Reading a nanobody interface on a plant DNA demethylase

An arginine stands on one of the target's helices, offering a positive charge between a leucine and an asparagine. The target is a DNA N(6)-methyladenine demethylase from flowering plants (Mesangiospermae), possibly just one domain of it, and the binder is a nanobody of 121 residues. All structures here are computed, and every change in binding is a model's estimate rather than a measurement.

Target sequence: MVLLKNYLSFSDQVNILKTCRDLGLGPGGFYQPGYREGASLHLKMMCLGKNWDPEKSAYEDIRSMDSVKPPMIPAEFNQLVEKAIHDSRGLIERNHKTRNAASQLPLMSPDICIVNFYSATGKLGLHQDRDETPESLKKGLPVVSFSIGNTAEFLYSDERDPENADKVLLESGDVLIFGGKSRHIFHGVKAILPDTTPHALLEETNFRPGRLNLTFRQY

Starting nanobody: QVQLVESGGGSVQAGGSLRLSCAASGVTLSGNTVGWFRQAPGKQREFVAAILSSGGSTYYADSVKGRFTITRDNAKNTMYLQMDSLKPEDTAVYYCNAQAEVDGILYRNYWGQGTQVTVSS

Here is the predicted structure of the unmutated complex.
């Protein structure tokens, strides 16, 4: 697992926030997802590229709930993801002092972006990201996570055990990458720390208090 | 090798004060996200306080606002948690936490071993 602190520039964070707000208000935009037995997740979600249906745990080209095609992933988002992976591979090689450290983090061209918005009470239980193709999973193609807005208490573990999960604070502009050996970690969001969004970002965007998270994958 | 070592825990009566210390070696705390978490018996580890890397802003859990103060002494490479007006509900093992640079923009998350705080009524 690779943590890149304050990797997204201020202008990138502004652009991502404004773009996701505009897309979120339109067709294929944010909704509150449900799961079995009528319970709801404590967040709002939309997908760019392929749609992920949390009730079916499956990808689709058209949203079954409203028959709307998800918006395309903006090209500049894909460019940031590919750059973050490239930079991470170089850092891994320097830190592990091995020729093959970068090969442990495969390249990835995203065709899925799951966008989650967490309010002050937002959370997401421990889960694995395992609905992609068997080949993508076997290769350990990375998941790249952008954090924007309020700081999150992020959980991760090799096991589905929230009491013993490790914790990390993810701040606005942070990028988290898990791939290769770490591709299948259990992870979740325990809590959002209120009033932690940088003031300049709030002033520039007038965004509602909360956390915006973008997770990029290749099917 | 990175180490975070907590000290200053102990027993105190309700309304009393304690000051926890977290000494770091093998990593610099200055400019990094650092914080305190606590775990009471039978509960999950919970957030207490942090100094964020961006601008050095401090944040507190609602349960400790106005009573606890997090500080960092960059010269000693040590973080502190001043705990005033202690309540029995503050009884827990307290852990220091740091995100520290390994190489440029690459960071790792580190934990101390914990120090016990017991507040009697």
């Amino acid at each position: 697992m690779v943590l890149l602190k304050n990797y997204l520039s201020f202008s990138d964070q502004v652009n991502i926030l404004k773009t996701c707000r505009d897309l979120g208000l339109g067709p294929g935009g944010f909704y509150q997802p449900g799961y079995r037995e009528g319970a709801s997740l404590h967040l709002k979600m939309m997908c760019l590229g392929k749609n992920w249906d949390p009730e079916k745990s499956a990808y689709e080209d058209i949203r079954s709930m409203d028959s709307v095609k998800p918006p395309m992933i903006p090209a500049e988002f894909n460019q940031l993801v590919e750059k973050a992976i490239h930079d991470s591979r170089g850092l891994i090689e320097r830190n592990h002092k091995t020729r093959n450290a970068a090969s442990q983090l495969p390249l990835m061209s995203p065709d899925i972006c799951i966008v989650n918005f967490y309010s002050a009470t937002g959370k997401l239980g421990l889960h694995q990201d395992r609905d992609e193709t068997p080949e993508s999973l076997k290769k350990g193609l990375p998941v790249v996570s952008f954090s924007i807005g309020n700081t999150a208490e992020f959980l991760y573990s090799d096991e589905r055990d929230p009491e013993n999960a490790d914790k990390v604070l993810l701040e606005s502009g942070d990028v988290l990458i898990f791939g290769g050996k770490s591709r299948h970690i259990f992870h979740g969001v325990k809590a959002i720390l209120p009033d932690t969004t940088p003031h300049a970002l709030l002033e520039e965007t007038n965004f509602r208090p909360g956390r915006l998270n973008l997770t990029f994958r290749q099917y | 090798q990175v180490q975070l070592v907590e000290s200053g825990g102990g027993s105190v009566q309700a309304g009393g004060s304690l000051r926890l210390s977290c000494a770091a070696s093998g990593v610099t705390l200055s400019g990094n996200t650092v914080g305190w978490f606590r775990q009471a018996p039978g509960k999950q580890r919970e957030f207490v306080a942090a100094i964020l890397s961006s601008g050095g802003s401090t944040y507190y859990a609602d349960s400790v606002k106005g009573r606890f103060t997090i500080t960092r002494d960059n010269a000693k490479n040590t973080m502190y948690l001043q705990m005033d007006s202690l309540k029995p509900e503050d009884t827990a093992v307290y852990y220091c936490n740091a995100q520290a640079e390994v190489d440029g923009i690459l960071y790792r998350n580190y934990w101390g071993q914990g120090t016990q705080v017991t507040v009697s009524s």

Numbering runs sequentially along each chain, with no antibody scheme. That arginine is the target's Arg94, flanked by Leu91 and Asn95. The nanobody's CDR3 reaches this helix and also runs along the target's N-terminal stretch, Val2 to Tyr7. CDR1 and CDR2 lie near the target's Glu171 and Thr196, while framework residues rest on its Lys167 and Leu169.

Each candidate carries one mutation in the nanobody and is compared with the reference, the best design so far. A mutation is carried forward only when its candidate becomes the reference.

1. In this model, Q99Y appears to leave the nanobody far worse at binding the target. Gln99, in CDR3, hydrogen-bonds to the target's Lys5 and to the backbone of Leu169, and lies against Val168. With tyrosine, no reliable complex emerges. A slim amide can link these two stretches of the target, whereas a bulky ring probably cannot.

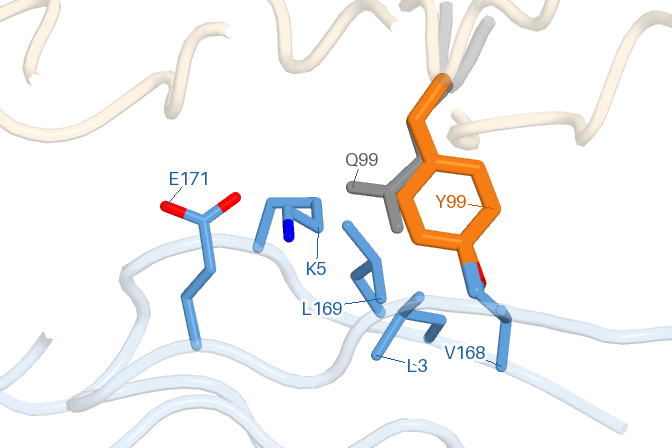
Q99Y near the target's Lys5, Val168 and Leu169, with the old side chain gray, the new one orange and target residues blue. Only one of the repeated predictions is pictured each time, with dashes for its possible hydrogen bonds; the text goes by what most predictions agree on, which may be fewer bonds.

2. The Y59Q variant's predicted engagement with the target likely fades sharply. Tyr59, in CDR2, rests against the target's Thr196, and with glutamine the model cannot place the nanobody with confidence. The ring presumably supplies a broad, firm surface that a flexible polar chain lacks.

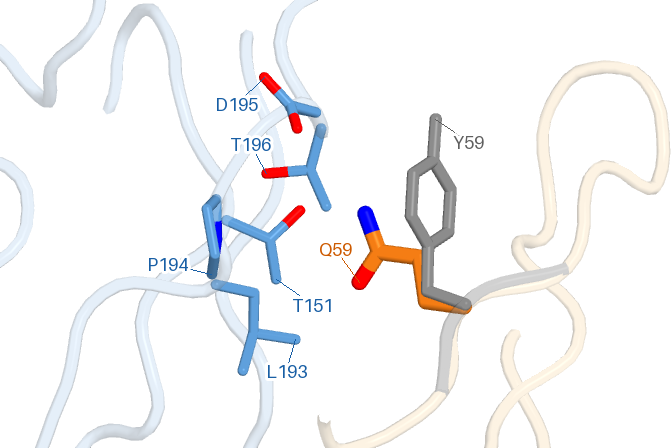
Y59Q, laid onto the earlier design's pose, near the target's Leu193, Pro194 and Thr196.

3. The R108Y mutant is classed as roughly neutral for predicted affinity. Arg108, in CDR3, only grazes the target's His96, and tyrosine only grazes Asn95. The nanobody's Ile105 also loses touch with the target's Leu4, at no evident cost. Neither side chain at 108 seems to offer much direct support, and the reference stays.

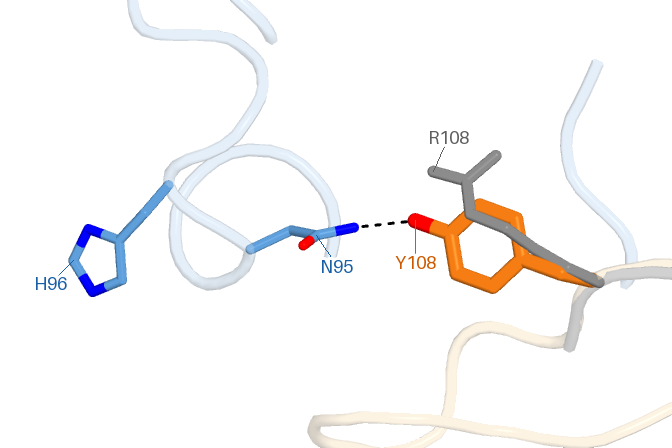
R108Y beside the target's Asn95 and His96.

4. Built from the same reference, R108E is predicted to be the far stronger binder. Glutamate gives up the glancing contact with His96 and makes no lasting one of its own, while the nanobody's Thr33 gains packing against the target's Glu171. These contacts hardly explain so large a gain. Since uncharged tyrosine changes little, the negative charge itself may help, perhaps through longer-range attraction to the helix bearing Arg94. R108E joins the reference.

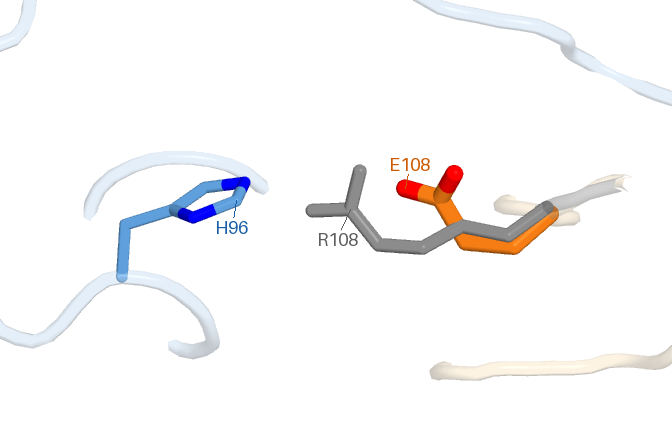
R108E with the target's His96.

5. V102P appears, in the model, to make the nanobody much worse at binding. Val102, in CDR3, merely brushes the target's Asn95, and proline has no stable contact. The larger change is next door: the nanobody's Asp103 loses its salt bridge to Arg94, its hydrogen bond to Asn95 and its packing on Leu91, although Ile105 picks up Asn95. Proline restricts the backbone and probably bends the loop away from its former fit.

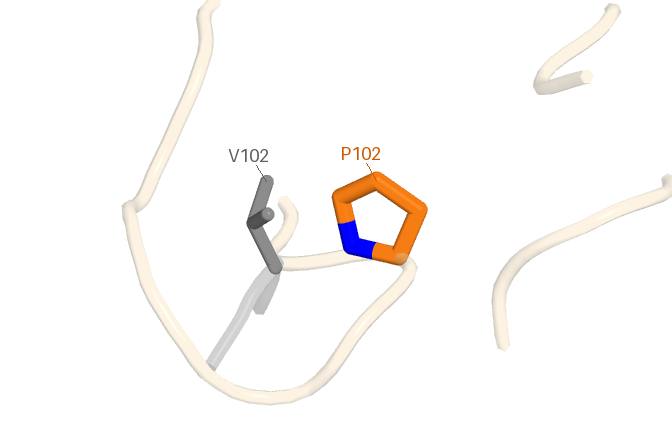
V102P, with the old binder laid onto the new pose and no target residue close enough to draw.

6. With S53N, modelled engagement likely remains steady. Ser53, in CDR2, hydrogen-bonds to the target's Glu171 through both backbone and side chain. Asparagine keeps just the backbone bond, which suggests that the hydroxyl's bond is dispensable. With nothing gained, the reference keeps serine.

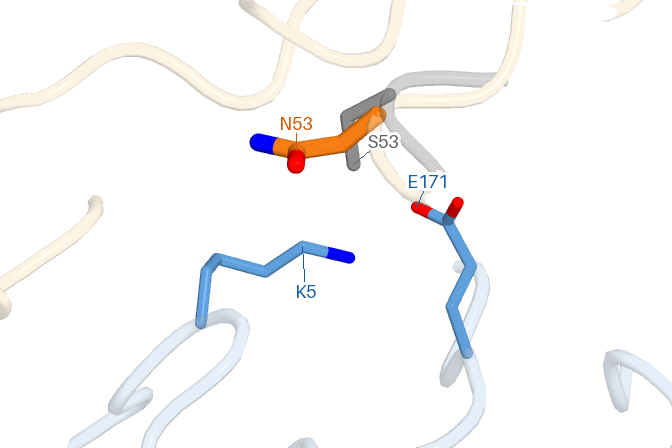
S53N near the target's Glu171 and Lys5.

7. D103K falls in the affinity-reducing class, by prediction. Asp103, in CDR3, forms a salt bridge with the target's Arg94, hydrogen-bonds to Asn95 and packs against Leu91 and Asn95. Lysine still lies along Arg94 and bonds to its backbone, but cannot pair with its charge. The main-chain hydrogen bond between the nanobody's Ile105 and the target's Lys5 also disappears, and a new contact from Leu106 to the target's Val2 does not appear to compensate.

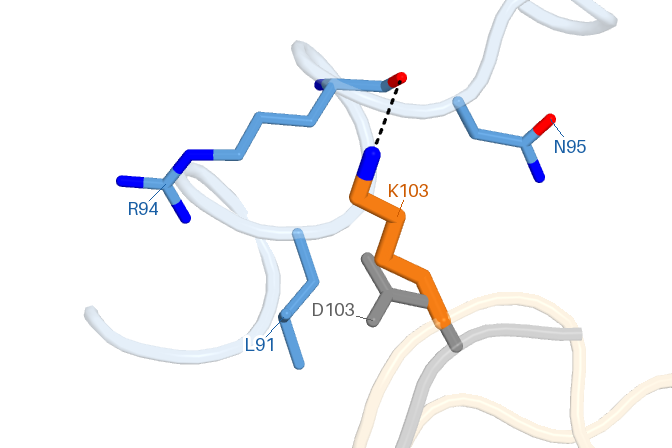
D103K facing the target's Leu91, Arg94 and Asn95.

8. Set against the reference, D103W is expected to be the much weaker binder. Tryptophan retains only packing against the target's Asn95, leaving Arg94 and Leu91 behind. Again Ile105 loses its backbone bond to Lys5, while Leu106 reaches the target's Val2 and Gln99 its Leu169. A large ring seems a poor substitute for well-placed polar bonds.

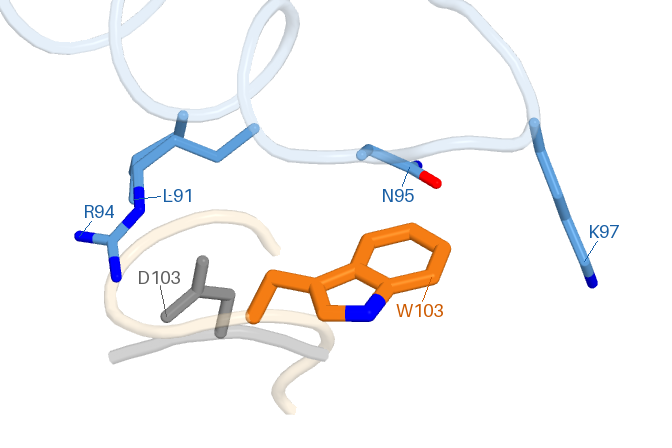
D103W with the target's Leu91, Arg94, Asn95 and Lys97.

9. In this model, D103Y appears to leave the nanobody worse at binding. Tyrosine lies against the target's Leu91, Arg94 and Asn95, but makes neither aspartate's salt bridge nor its hydrogen bond. The Ile105 bond to Lys5 goes once more, and Leu106 meets Val2. Covering the same residues is apparently not enough.

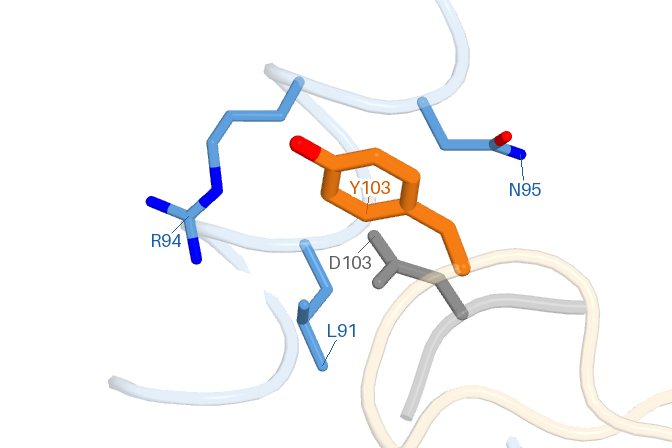
D103Y against the target's Leu91, Arg94 and Asn95.

10. The D103N variant's computed engagement likely drops steeply. Asparagine has nearly the shape of aspartate without the charge, yet it only skims the target's Asn95. Leu106 again gains Val2, and Ile105 again loses its bond to Lys5. This close comparison suggests that the charge is what holds so short a side chain against the helix.

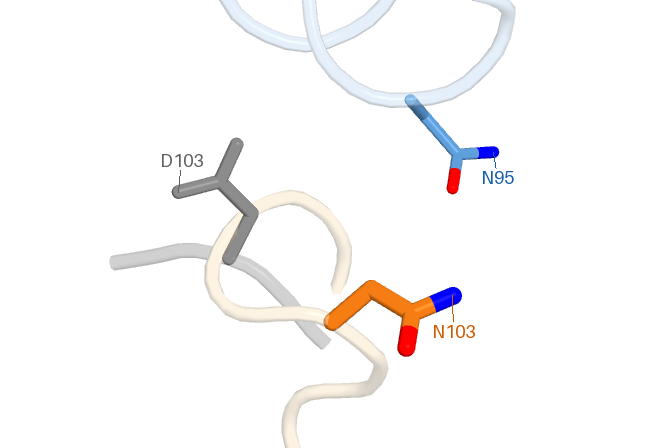
D103N near the target's Asn95, with the old binder laid onto the new pose.

11. The prediction classes D103Q as affinity-reducing. The longer amide reaches the target's Leu91, Arg94 and Asn95 and bonds to the backbone of Asn95, but the salt bridge and the Ile105 bond to Lys5 are gone. All five replacements lose both, so aspartate may also set the loop's path. Those still touching Arg94 (lysine, tyrosine and glutamine) suffer less than those that leave it.

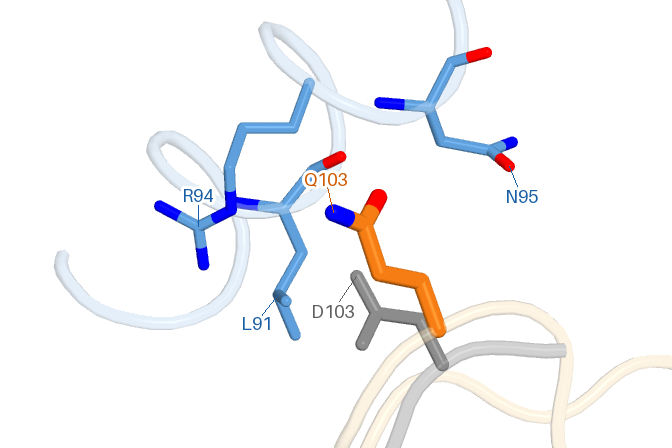
D103Q alongside the target's Leu91, Arg94 and Asn95.

12. L106Y, made from the reference, is modelled as the weaker binder. Leu106, in CDR3, sits against the target's Leu91 and Asn95. Tyrosine keeps both and adds Val2, but neighboring Ile105 loses its contact with Leu91. The larger ring may crowd the loop, so touching more of the target need not mean fitting it better.

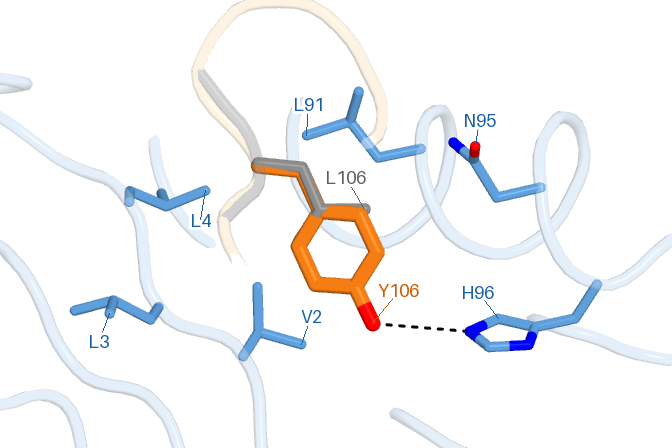
L106Y among the target's Val2, Leu91 and Asn95.

13. I105F appears, in this model, to leave the nanobody better at binding. Ile105, in CDR3, contacts the target's Leu4, Tyr7 and Leu91 and pairs its backbone with that of Lys5. Phenylalanine preserves the pairing, keeps Leu4 and Tyr7, and trades Leu91 for Asn6. Elsewhere, framework Gln44 gains a hydrogen bond to the target's Lys190, and Gln99 loses touch with Val168. The flat ring plausibly covers the N-terminal stretch better. The reference now carries R108E and I105F.

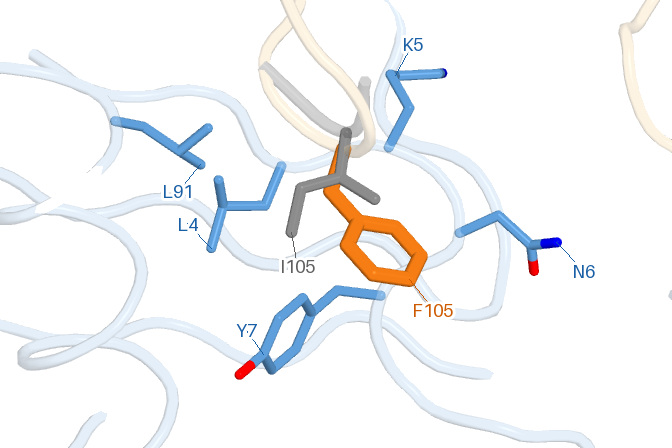
I105F with the target's Leu4, Lys5, Asn6, Tyr7 and Leu91.

14. The T33N variant's predicted engagement likely falls away sharply. Thr33, in CDR1, both hydrogen-bonds to the target's Glu171 and packs against it. With asparagine, no dependable arrangement of the pair is found. An amide can donate hydrogen bonds too, so threonine's short reach and branched shape are probably what suit this spot.

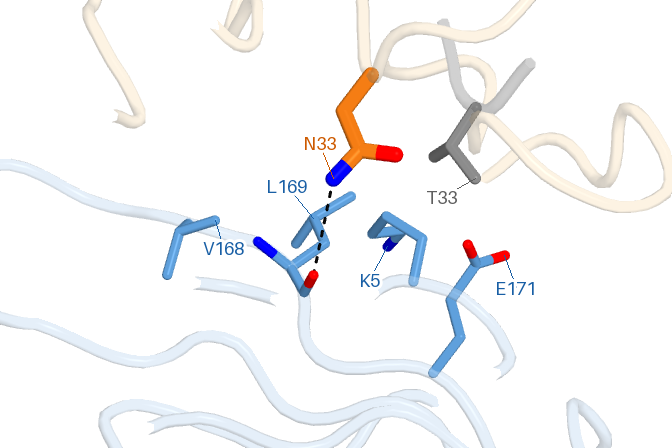
T33N near the target's Leu169 and Glu171.

15. F105G is classed as strongly affinity-reducing in the prediction. Without the ring, packing on the target's Leu4, Asn6 and Tyr7 gives way to faint contacts with Leu3, Leu4 and Leu91, and the backbone bond to Lys5 is lost. The nanobody's Gln99 also lets go of Lys5, and Gln44 of Lys190, though Thr33 and Gln99 gain packing around Leu169. A substantial hydrophobic side chain likely both covers this surface and steadies the backbone pairing.

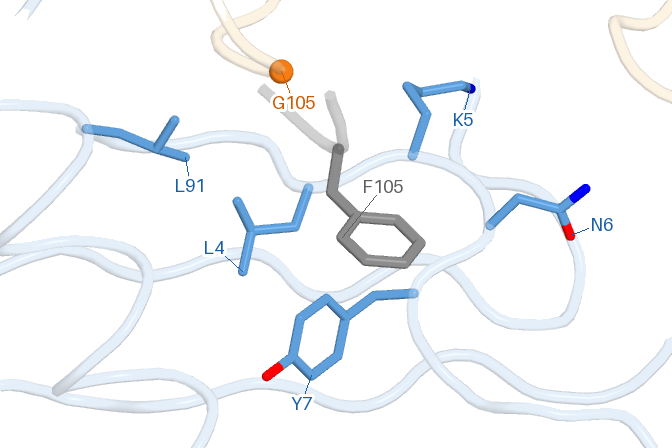
F105G by the target's Leu4, Lys5, Asn6 and Tyr7.

16. Derived from the reference, L106V is predicted to be much the weaker binder. Leucine here rests on the target's Leu91, and valine touches Val2 and Leu4 as well. However, the nanobody's Asp103 loses its hydrogen bond and packing with Asn95, and Phe105 loses Asn6. As with tyrosine, added contacts come at the neighbors' expense, suggesting that leucine's size and shape position the loop.

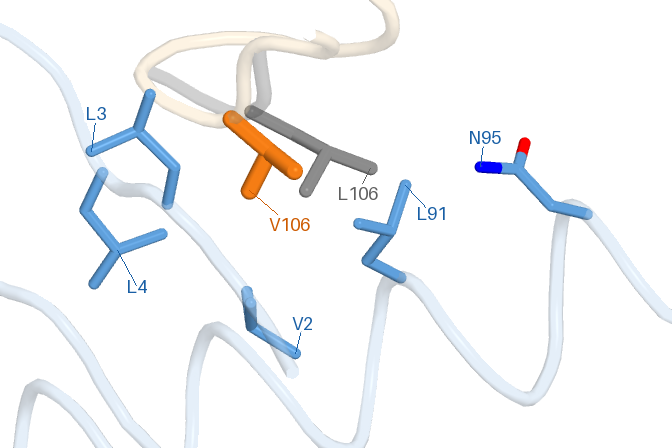
L106V near the target's Val2, Leu4, Leu91 and Asn95.

17. In this model, L52T appears to leave the nanobody far worse at binding. Leu52, in CDR2, nestles against the target's Glu171 and Thr196. With threonine, the model settles on no trustworthy complex. The shorter, more polar side chain probably cannot span these two residues.

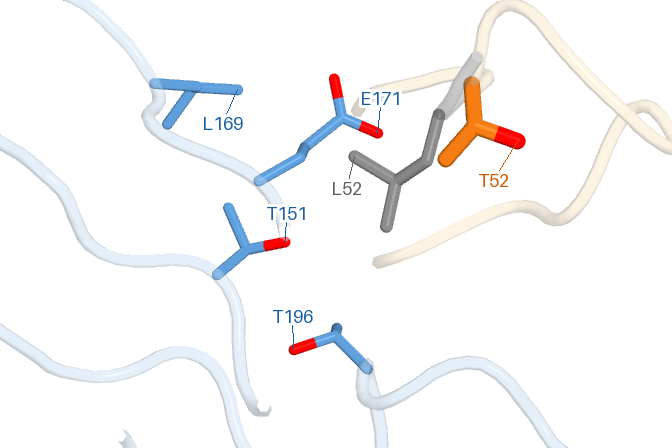
L52T, laid onto the earlier design's pose, near the target's Leu169, Glu171 and Thr196.

18. The L52R variant's modelled engagement likely weakens greatly. Although the target's Glu171 might seem a natural partner, arginine makes no persistent contact, and the nanobody shifts position. Its Ser53 loses the backbone bond to Glu171, Tyr59 leaves Pro194, and Gln44 leaves Lys190. Taken with threonine, this suggests that the site calls for a medium-sized nonpolar side chain.

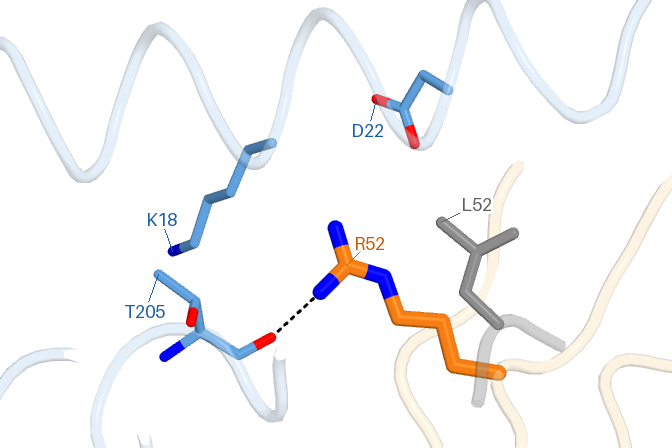
L52R, with the old binder laid onto the new pose, near the target's Lys18, Asp22 and Thr205.

The best design overall is candidate 13, which carries R108E and I105F. It is predicted to bind far better than the starting nanobody, and its interface is modelled with confidence.

Final nanobody: QVQLVESGGGSVQAGGSLRLSCAASGVTLSGNTVGWFRQAPGKQREFVAAILSSGGSTYYADSVKGRFTITRDNAKNTMYLQMDSLKPEDTAVYYCNAQAEVDGFLYENYWGQGTQVTVSS

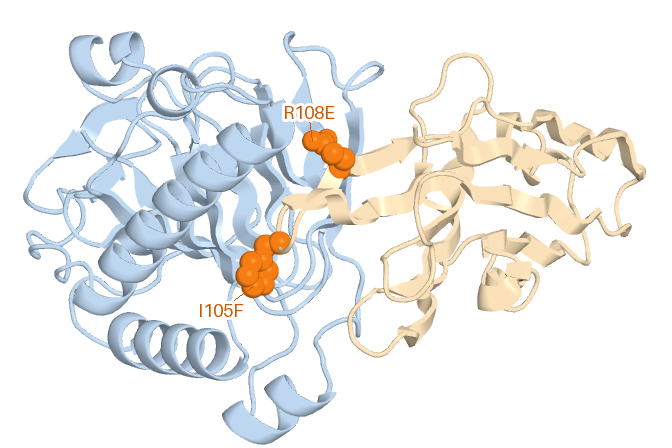
The whole final complex, with the target pale blue, the nanobody pale orange and the side chains that differ from the start as orange spheres.

What does this target want from a binder? The predictions favor a CDR3 that holds the helix and the N-terminal stretch together. That means aspartate at 103 for the target's Arg94 and Asn95, leucine at 106 for Leu91, and an aromatic ring at 105 over Leu4, Asn6 and Tyr7, with the backbone paired to Lys5. Glutamine at 99 links the target's Lys5 and Leu169, and glutamate is favored at 108 despite having no steady contact.

In the other loops, the predictions favor a small hydroxyl-bearing threonine at 33 for the target's Glu171, a nonpolar leucine at 52 between Glu171 and Thr196, and a tyrosine ring at 59 over Leu193, Pro194 and Thr196. Position 53 tolerates asparagine. The nanobody's Phe37, Gln44, Arg45, Phe47, Tyr107, Asn109 and Trp111 complete the interface but remain untested.

The predictions disfavor removing the negative charge at 103, proline at 102, glycine at 105, and resizing the side chain at 106. They also argue against a bulky ring at 99, polar or charged replacements at 52, and amides at 33 or 59. Above all, they warn against adding a contact at one position while disturbing the bonds its neighbors make.